A phenylalanine on one of the target's helices offered its aromatic ring to the binder, with a second phenylalanine and a stretch of valines and leucines extending the nonpolar surface. The target was an ALFIN-LIKE PHD finger protein from flowering plants, or possibly one domain of it, and the binder was a 64-residue miniprotein with three helices. All structures here were computed, and every outcome is a prediction from a modelled interface, not a measurement.

Target sequence: MDGGAPYNPRTVEEVFRDFKGRRAGLIKALTTDVEEFYQQCDPEKENLCLYGFPSEQWEVNLPAEEVPPELPEPALGINFARDGMQEKDWLSLVAVHSDVWLLSVAFYFGARFGFDKTDSEGLGMIFNSLSLI

Starting binder sequence: MDWIDEFLVILSDEELDKGIEKLEEMLEKVQSVGYDPYLEELIKDFIRRFEEQKEKNKEEEARQ

The predicted pose of the binder on its target:
Amino acid sequence: MDGGAPYNPRTVEEVFRDFKGRRAGLIKALTTDVEEFYQQCDPEKENLCLYGFPSEQWEVNLPAEEVPPELPEPALGINFARDGMQEKDWLSLVAVHSDVWLLSVAFYFGARFGFDKTDSEGLGMIFNSLSLI
Amino acid sequence: MDWIDEFLVILSDEELDKGIEKLEEMLEKVQSVGYDPYLEELIKDFIRRFEEQKEKNKEEEARQ
């Protein structure tokens, strides 16, 4: 998010919408775009991360330079293991890493934006949507 | 992640149970592939924290 407009979700619905968008992007990477995703995760490159965005897009890129990063970071170096196992097994590990990342981002927003117990039921919807594969 | 415990405080026991169920599914998949002990330990840590929050909730209910 750029610095011109603070990202400040005020409702559980906004956090869930952000979660769903990032999840949709990751699903594209692991399903419809999997050949391109696989090719981009070259084991001979630097340590790469898989990102999902609220716009339902995905990206493979180097980790953020900032310390600490503004959001929790996804797993670092997913490309290093690509050729060391069956493709299906590698994709399964990436999917679990990505599920953990999605959850971590949701935890981050929930904790920092002042949700309380009346928001609990809406936050539970996140768990129903985990498991990318 | 310092914020995970702050998030867990607001979840109901039903939602904590659902979260544990999903984390256990993820753990089983990681264990069946092998070769990723960091991810395995991270998921186990999340499960432990969810279970600890359930214990805190039981202690609070017993006081009432």

That first phenylalanine was the target's F107, and the binder's W3, I4, F7 and F50 gathered around it. The binder's second and third helices covered the target's L93, V96, V100 and F127, while its first loop ran past the target's S120. All mutations below were made in the binder.

Trial 1 introduced G19->I in the second helix, a predicted loss for binding. Glycine had only grazed the target's F127, whereas isoleucine reached F107. Meanwhile, the binder's I10 left the target's L123, and the backbone of S12 lost its hydrogen bond to the target's S120. The added bulk probably disturbed the neighbouring fit, and the starting design was kept.

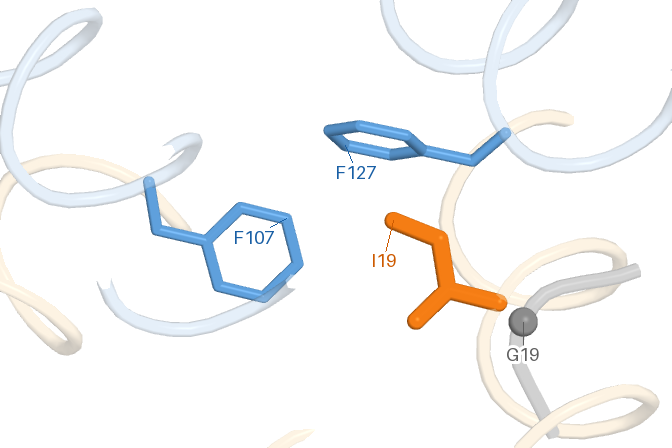
G19->I beside the target's F107 and F127, with the old side chain in gray, the new one in orange and target residues in blue. The close-ups each come from a single predicted structure, whose polar contacts are dashed; the text counts only contacts that most of the models share.

In trial 2, the model's verdict on L42->T was improved binding. Leucine in the third helix had rested against the target's V100, which the smaller, more polar threonine scarcely reached. The contacts did not explain the gain. T42 was carried forward.

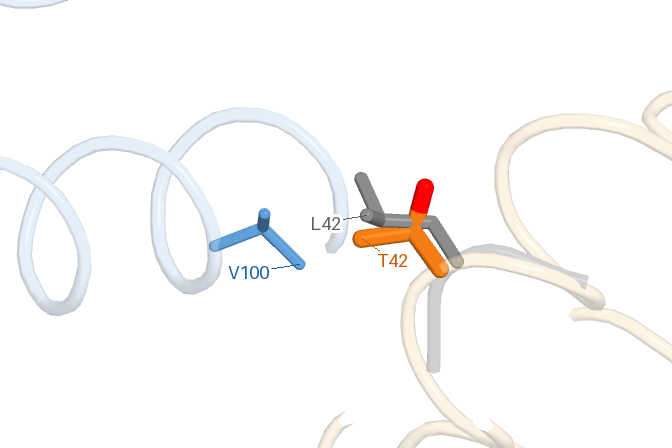
L42->T with the target's V100.

Under K29->T and V33->I in trial 3, predicted affinity went up. Both lay in the second helix. Threonine kept lysine's contact with the target's V96 but gave up a hydrogen bond to the backbone of I133. Isoleucine, like valine, lay against the target's D89 and L93, and its extra carbon may have filled that space better. Neither mutation could be credited alone, and both joined the best design so far.

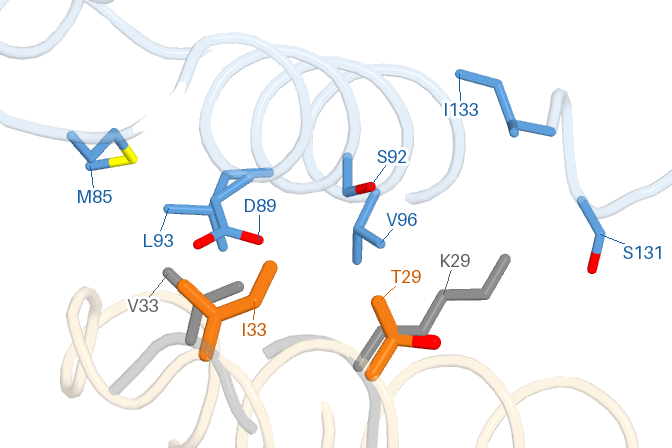
V33->I and K29->T near the target's D89, L93, V96 and I133.

For trial 4, the model estimated that G19->R, I43->V and F50->Y greatly diminished binding. Arginine reached the target's F107, and position 43 stayed marginal to V96 and V100. F50 had pressed against both F107 and F127 of the target, but tyrosine merely brushed L103 and F107. A charge and a hydroxyl may both have suited this nonpolar patch poorly. The variant was discarded.

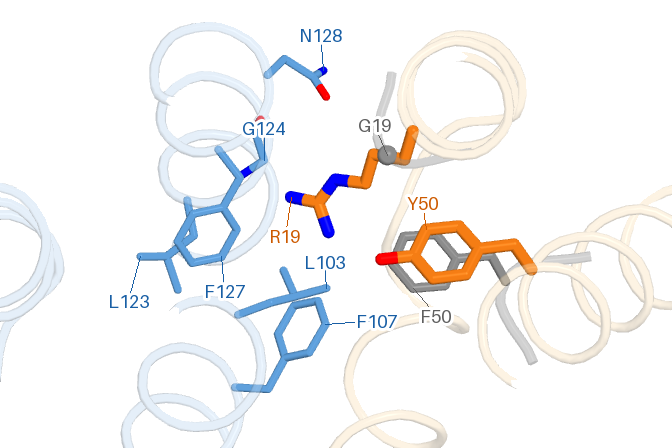
G19->R and F50->Y near the target's L103, F107 and F127.

In the I4->L and F50->V variant of trial 5, computed binding was weaker than in the best design so far. Leucine in the first helix preserved the contact with the target's F107. Valine in the third still met F127 but no longer F107, suggesting that it was too short to span the two rings. Neither mutation was retained.

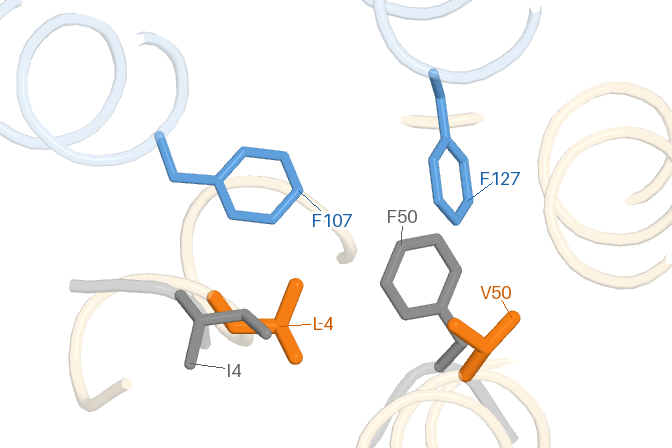
F50->V and I4->L with the target's F107 and F127.

Trial 6 paired L39->S with F46->L, a large predicted loss for binding. In the third helix, L39 had covered the target's V96 and H97, and F46 had covered V100, L103 and F107. Serine only skimmed H97, and leucine only skimmed V100. Thinning the packing at both places probably caused the loss, though their shares were unknown. The pair was dropped.

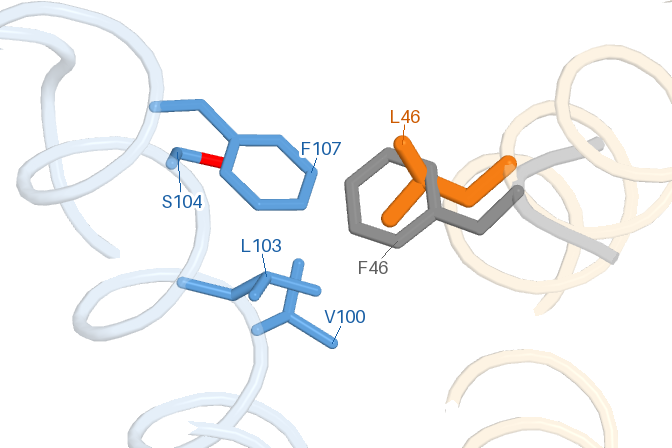
F46->L facing the target's V100, L103, S104 and F107.

For I4->L, K22->Y and I33->L in trial 7, the model reported severely impaired binding. L4 still met the target's F107, and L33 added S92 to its contacts with D89 and L93. Where lysine had lain against the target's F127, tyrosine also reached L103 and S131 and hydrogen bonded to D99. Yet the backbone bond from the binder's S12 to S120 disappeared. Local gains may have come at the expense of the wider fit, and the mutations were set aside.

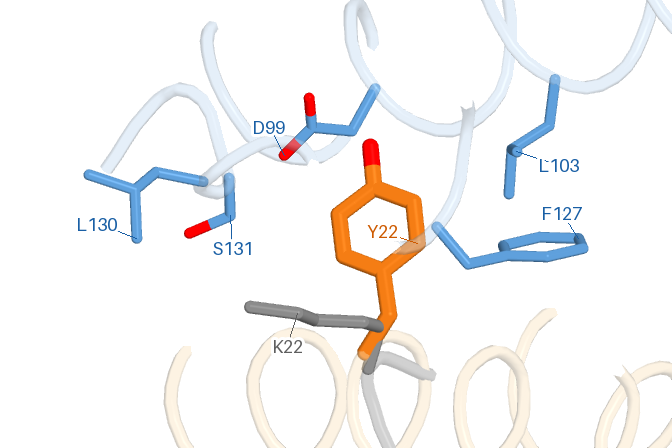
K22->Y among the target's D99, L103, F127 and S131.

Under M1->P and F46->M in trial 8, predicted affinity held about steady. Proline gave up the N-terminal contact with the target's S104. Methionine at position 46 let go of V100 but kept L103 and F107, so a long, flexible nonpolar chain seemed able to stand in for the ring. The best design so far was unchanged.

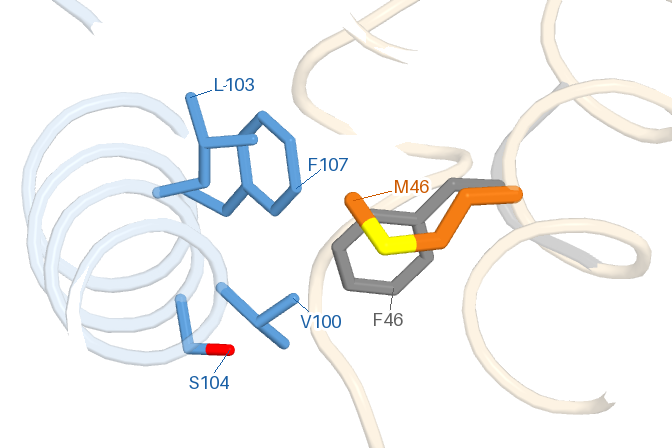
F46->M facing the target's V100, L103, S104 and F107.

In trial 9, the model estimated that W3->N, F7->V and V30->I left binding about the same. Tryptophan had touched the target's P72, F107 and Y108 and hydrogen bonded to the backbone of S104, whereas asparagine met only A111. V7 kept F107 and G110, traded A106 and L123 for A111, and I30 stayed on L93 and V96. The binder's L8 moved onto F107, perhaps compensating for the missing rings. These mutations were not adopted.

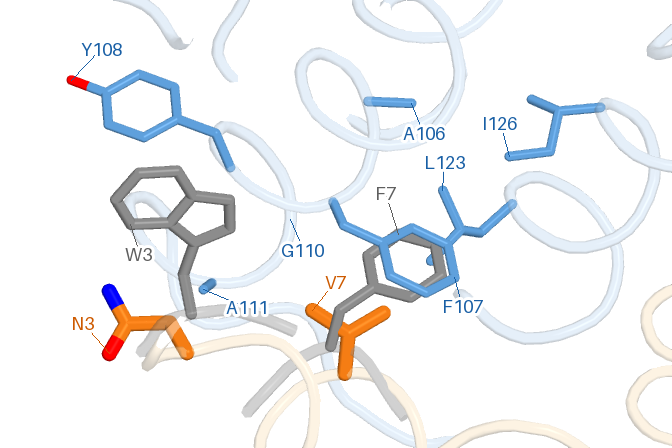
F7->V and W3->N near the target's F107, Y108, G110, A111 and L123.

With G19->L, L39->A and F46->I in trial 10, modelled binding was far weaker than in the best design so far. Leucine reached the target's F107 and F127, but alanine only grazed H97 and isoleucine only grazed V100. As in trial 6, the third helix lost much of its packing, and branched side chains appeared to lack the reach needed at position 46. The variant was rejected.

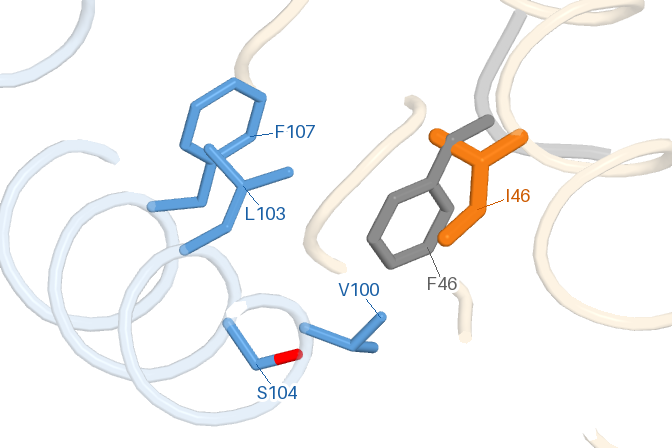
F46->I facing the target's V100, L103, S104 and F107.

Trial 11 made S12->P in the first loop, a predicted loss for binding. The backbone hydrogen bond to the target's S120 vanished, as did those from the binder's V9 and L11 to the target's K117. Proline has no amide hydrogen and restricts the backbone, so it probably kept the loop from its bonding shape. Serine stayed.

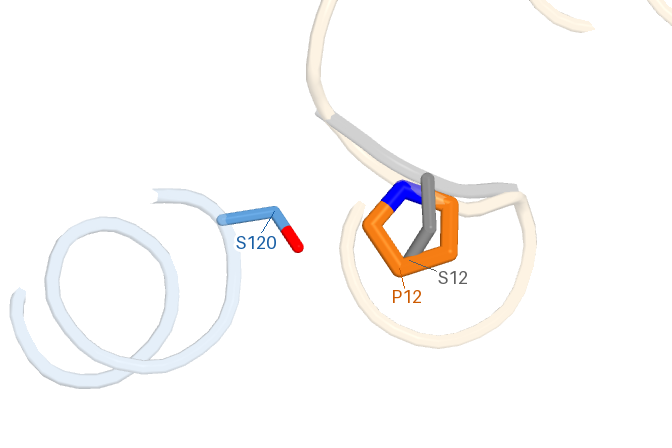
S12->P beside the target's S120.

The model's result for I33->P in trial 12 was greatly impaired binding. Isoleucine had sat against the target's D89 and L93, while proline made no lasting contact. Besides removing that packing, proline probably distorted the end of the second helix. Isoleucine was kept.

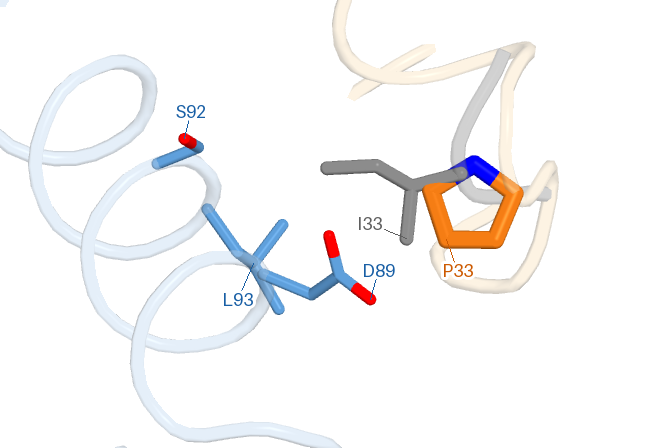
I33->P opposite the target's D89, S92 and L93.

Under K18->Y in trial 13, predicted affinity went down. Lysine in the second helix had lain against the target's F127, presumably through its hydrocarbon stem, but the stiffer tyrosine hardly met it. The binder also lost the S12 bond to S120 and the F46 contact with F107. An aromatic neighbour was no guarantee of ring stacking, and lysine remained.

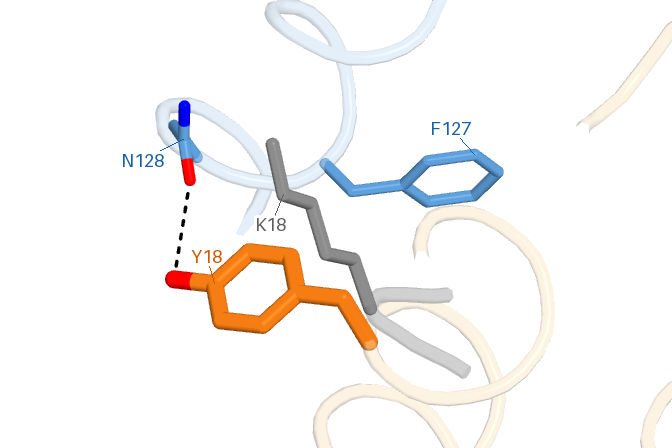
K18->Y near the target's F127 and N128.

For trial 14, the model estimated that F7->I, Y38->E and E52->R boosted binding. Isoleucine in the first helix kept the target's F107, G110 and L123 and exchanged A106 for A111, while the binder's L8 replaced I4 against F107. A compact side chain may have seated this helix better. Positions 38 and 52, in the third helix, made no stable target contact before or after, but could have acted through folding or charge. No single mutation could take the credit, and all three were carried forward.

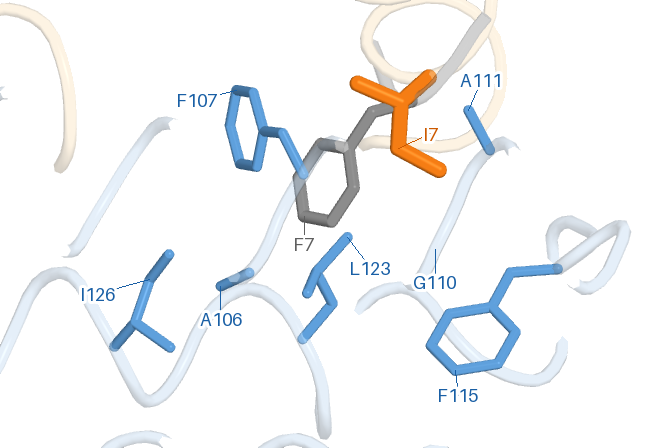
F7->I among the target's A106, F107, G110, A111 and L123.

In the Y35->S variant of trial 15, computed binding was about as strong as in the best design so far. Tyrosine, in the loop after the second helix, had leaned on the target's M85, which serine hardly reached. This peripheral contact apparently contributed little. With no gain, Y35 stayed.

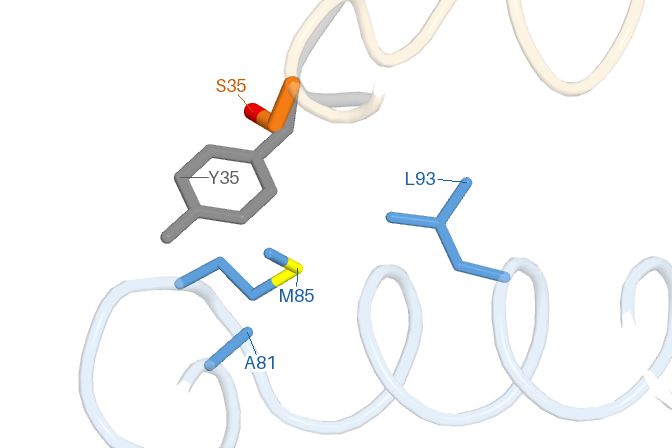
Y35->S near the target's A81, M85 and L93.

Trial 16 combined E15->K, K18->R and G19->Q in the second helix, a predicted loss for binding. K15 kept the target's G124 and formed a salt bridge with E121. R18 exchanged packing on F127 for a hydrogen bond to N128, and Q19 settled against F127. However, the binder's F50 left F127, I7 left L123, and S12 lost its bond to S120. The new polar interactions apparently did not repay these losses, and the set was dropped.

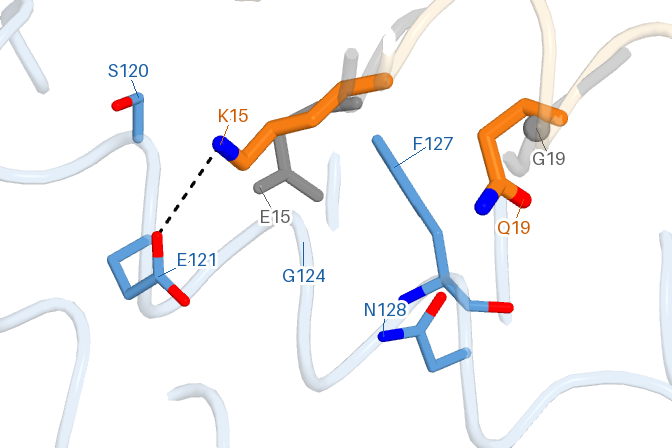
E15->K and G19->Q near the target's S120, E121, G124 and F127.

For L11->Q and V30->M in trial 17, the model indicated impaired binding. Leucine in the first loop had nestled against the target's S120 and F127, whereas glutamine made only glancing contacts, and the neighbouring S12 lost its backbone bond. Methionine preserved valine's contacts with L93 and V96. The polar residue at position 11 was therefore the likelier cause, though it was not tested alone. Neither was kept.

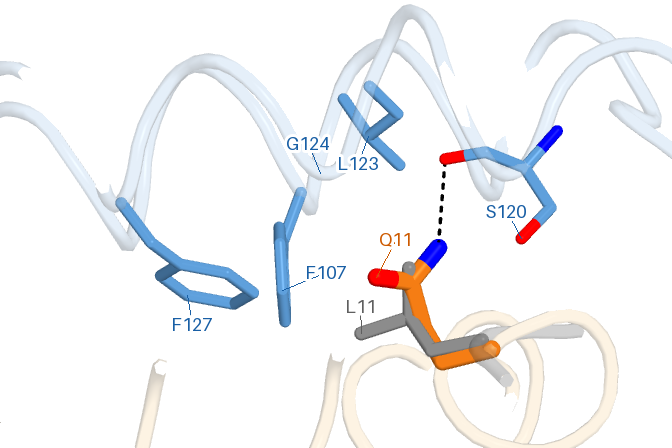
L11->Q near the target's S120, L123, G124 and F127.

Under V9->Y, I10->Y and E15->F in trial 18, predicted affinity fell sharply. At the end of the first helix, Y9 kept the backbone bond to the target's K117, and Y10 kept both the bond to S120 and the packing against F115, D116 and K117. F15 added S120 and E121 to its contact with G124. These contacts did not account for the loss, although large rings may have suited this polar edge poorly. The variant was discarded.

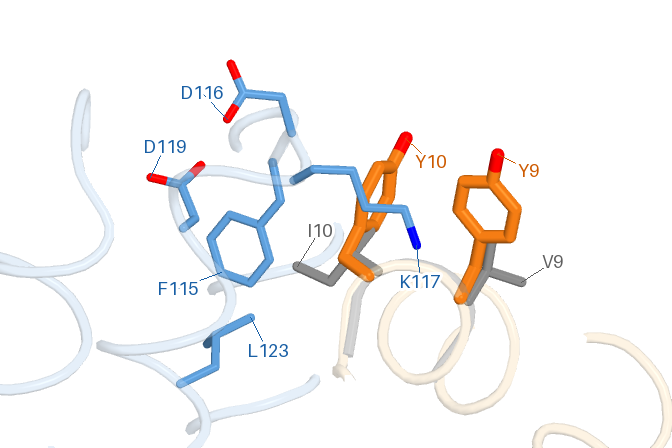
I10->Y and V9->Y beside the target's F115, D116 and K117.

The best design overall came from trial 14 and carried F7->I, K29->T, V33->I, Y38->E, L42->T and E52->R. It was predicted to bind far better than the starting design, with a confidently modelled interface.

Final binder sequence: MDWIDEILVILSDEELDKGIEKLEEMLETVQSIGYDPELEETIKDFIRRFERQKEKNKEEEARQ

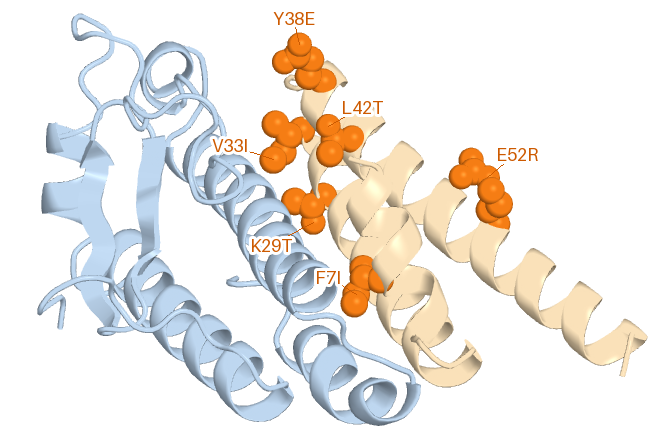
The final complex, with the target in pale blue, the binder in pale orange and side chains that differ from the start as orange spheres.

For this target, the predictions favored nonpolar packing around F107 and F127, supplied by the binder's I7, L8, L11 and F50 and flanked by the stems of K18 and K22. Along the target's L93 to L103, they favored isoleucine at binder position 33, leucine at 39 and phenylalanine or methionine at 46, with threonine at 29 and 42. They also favored a binder backbone free to hydrogen bond with the target's K117 and S120, since every variant that lost the S12 bond fared worse. The large rings at binder positions 3 and 35 appeared dispensable.

The predictions argued against proline at binder positions 12 and 33, tyrosine at 18, and shrinking 39 and 46 together. Every replacement of G19 or F50 also occurred in a weaker predicted binder, though mostly alongside other mutations. Overall, they favored side chains that preserved the surrounding fit over larger ones that simply touched more of the target.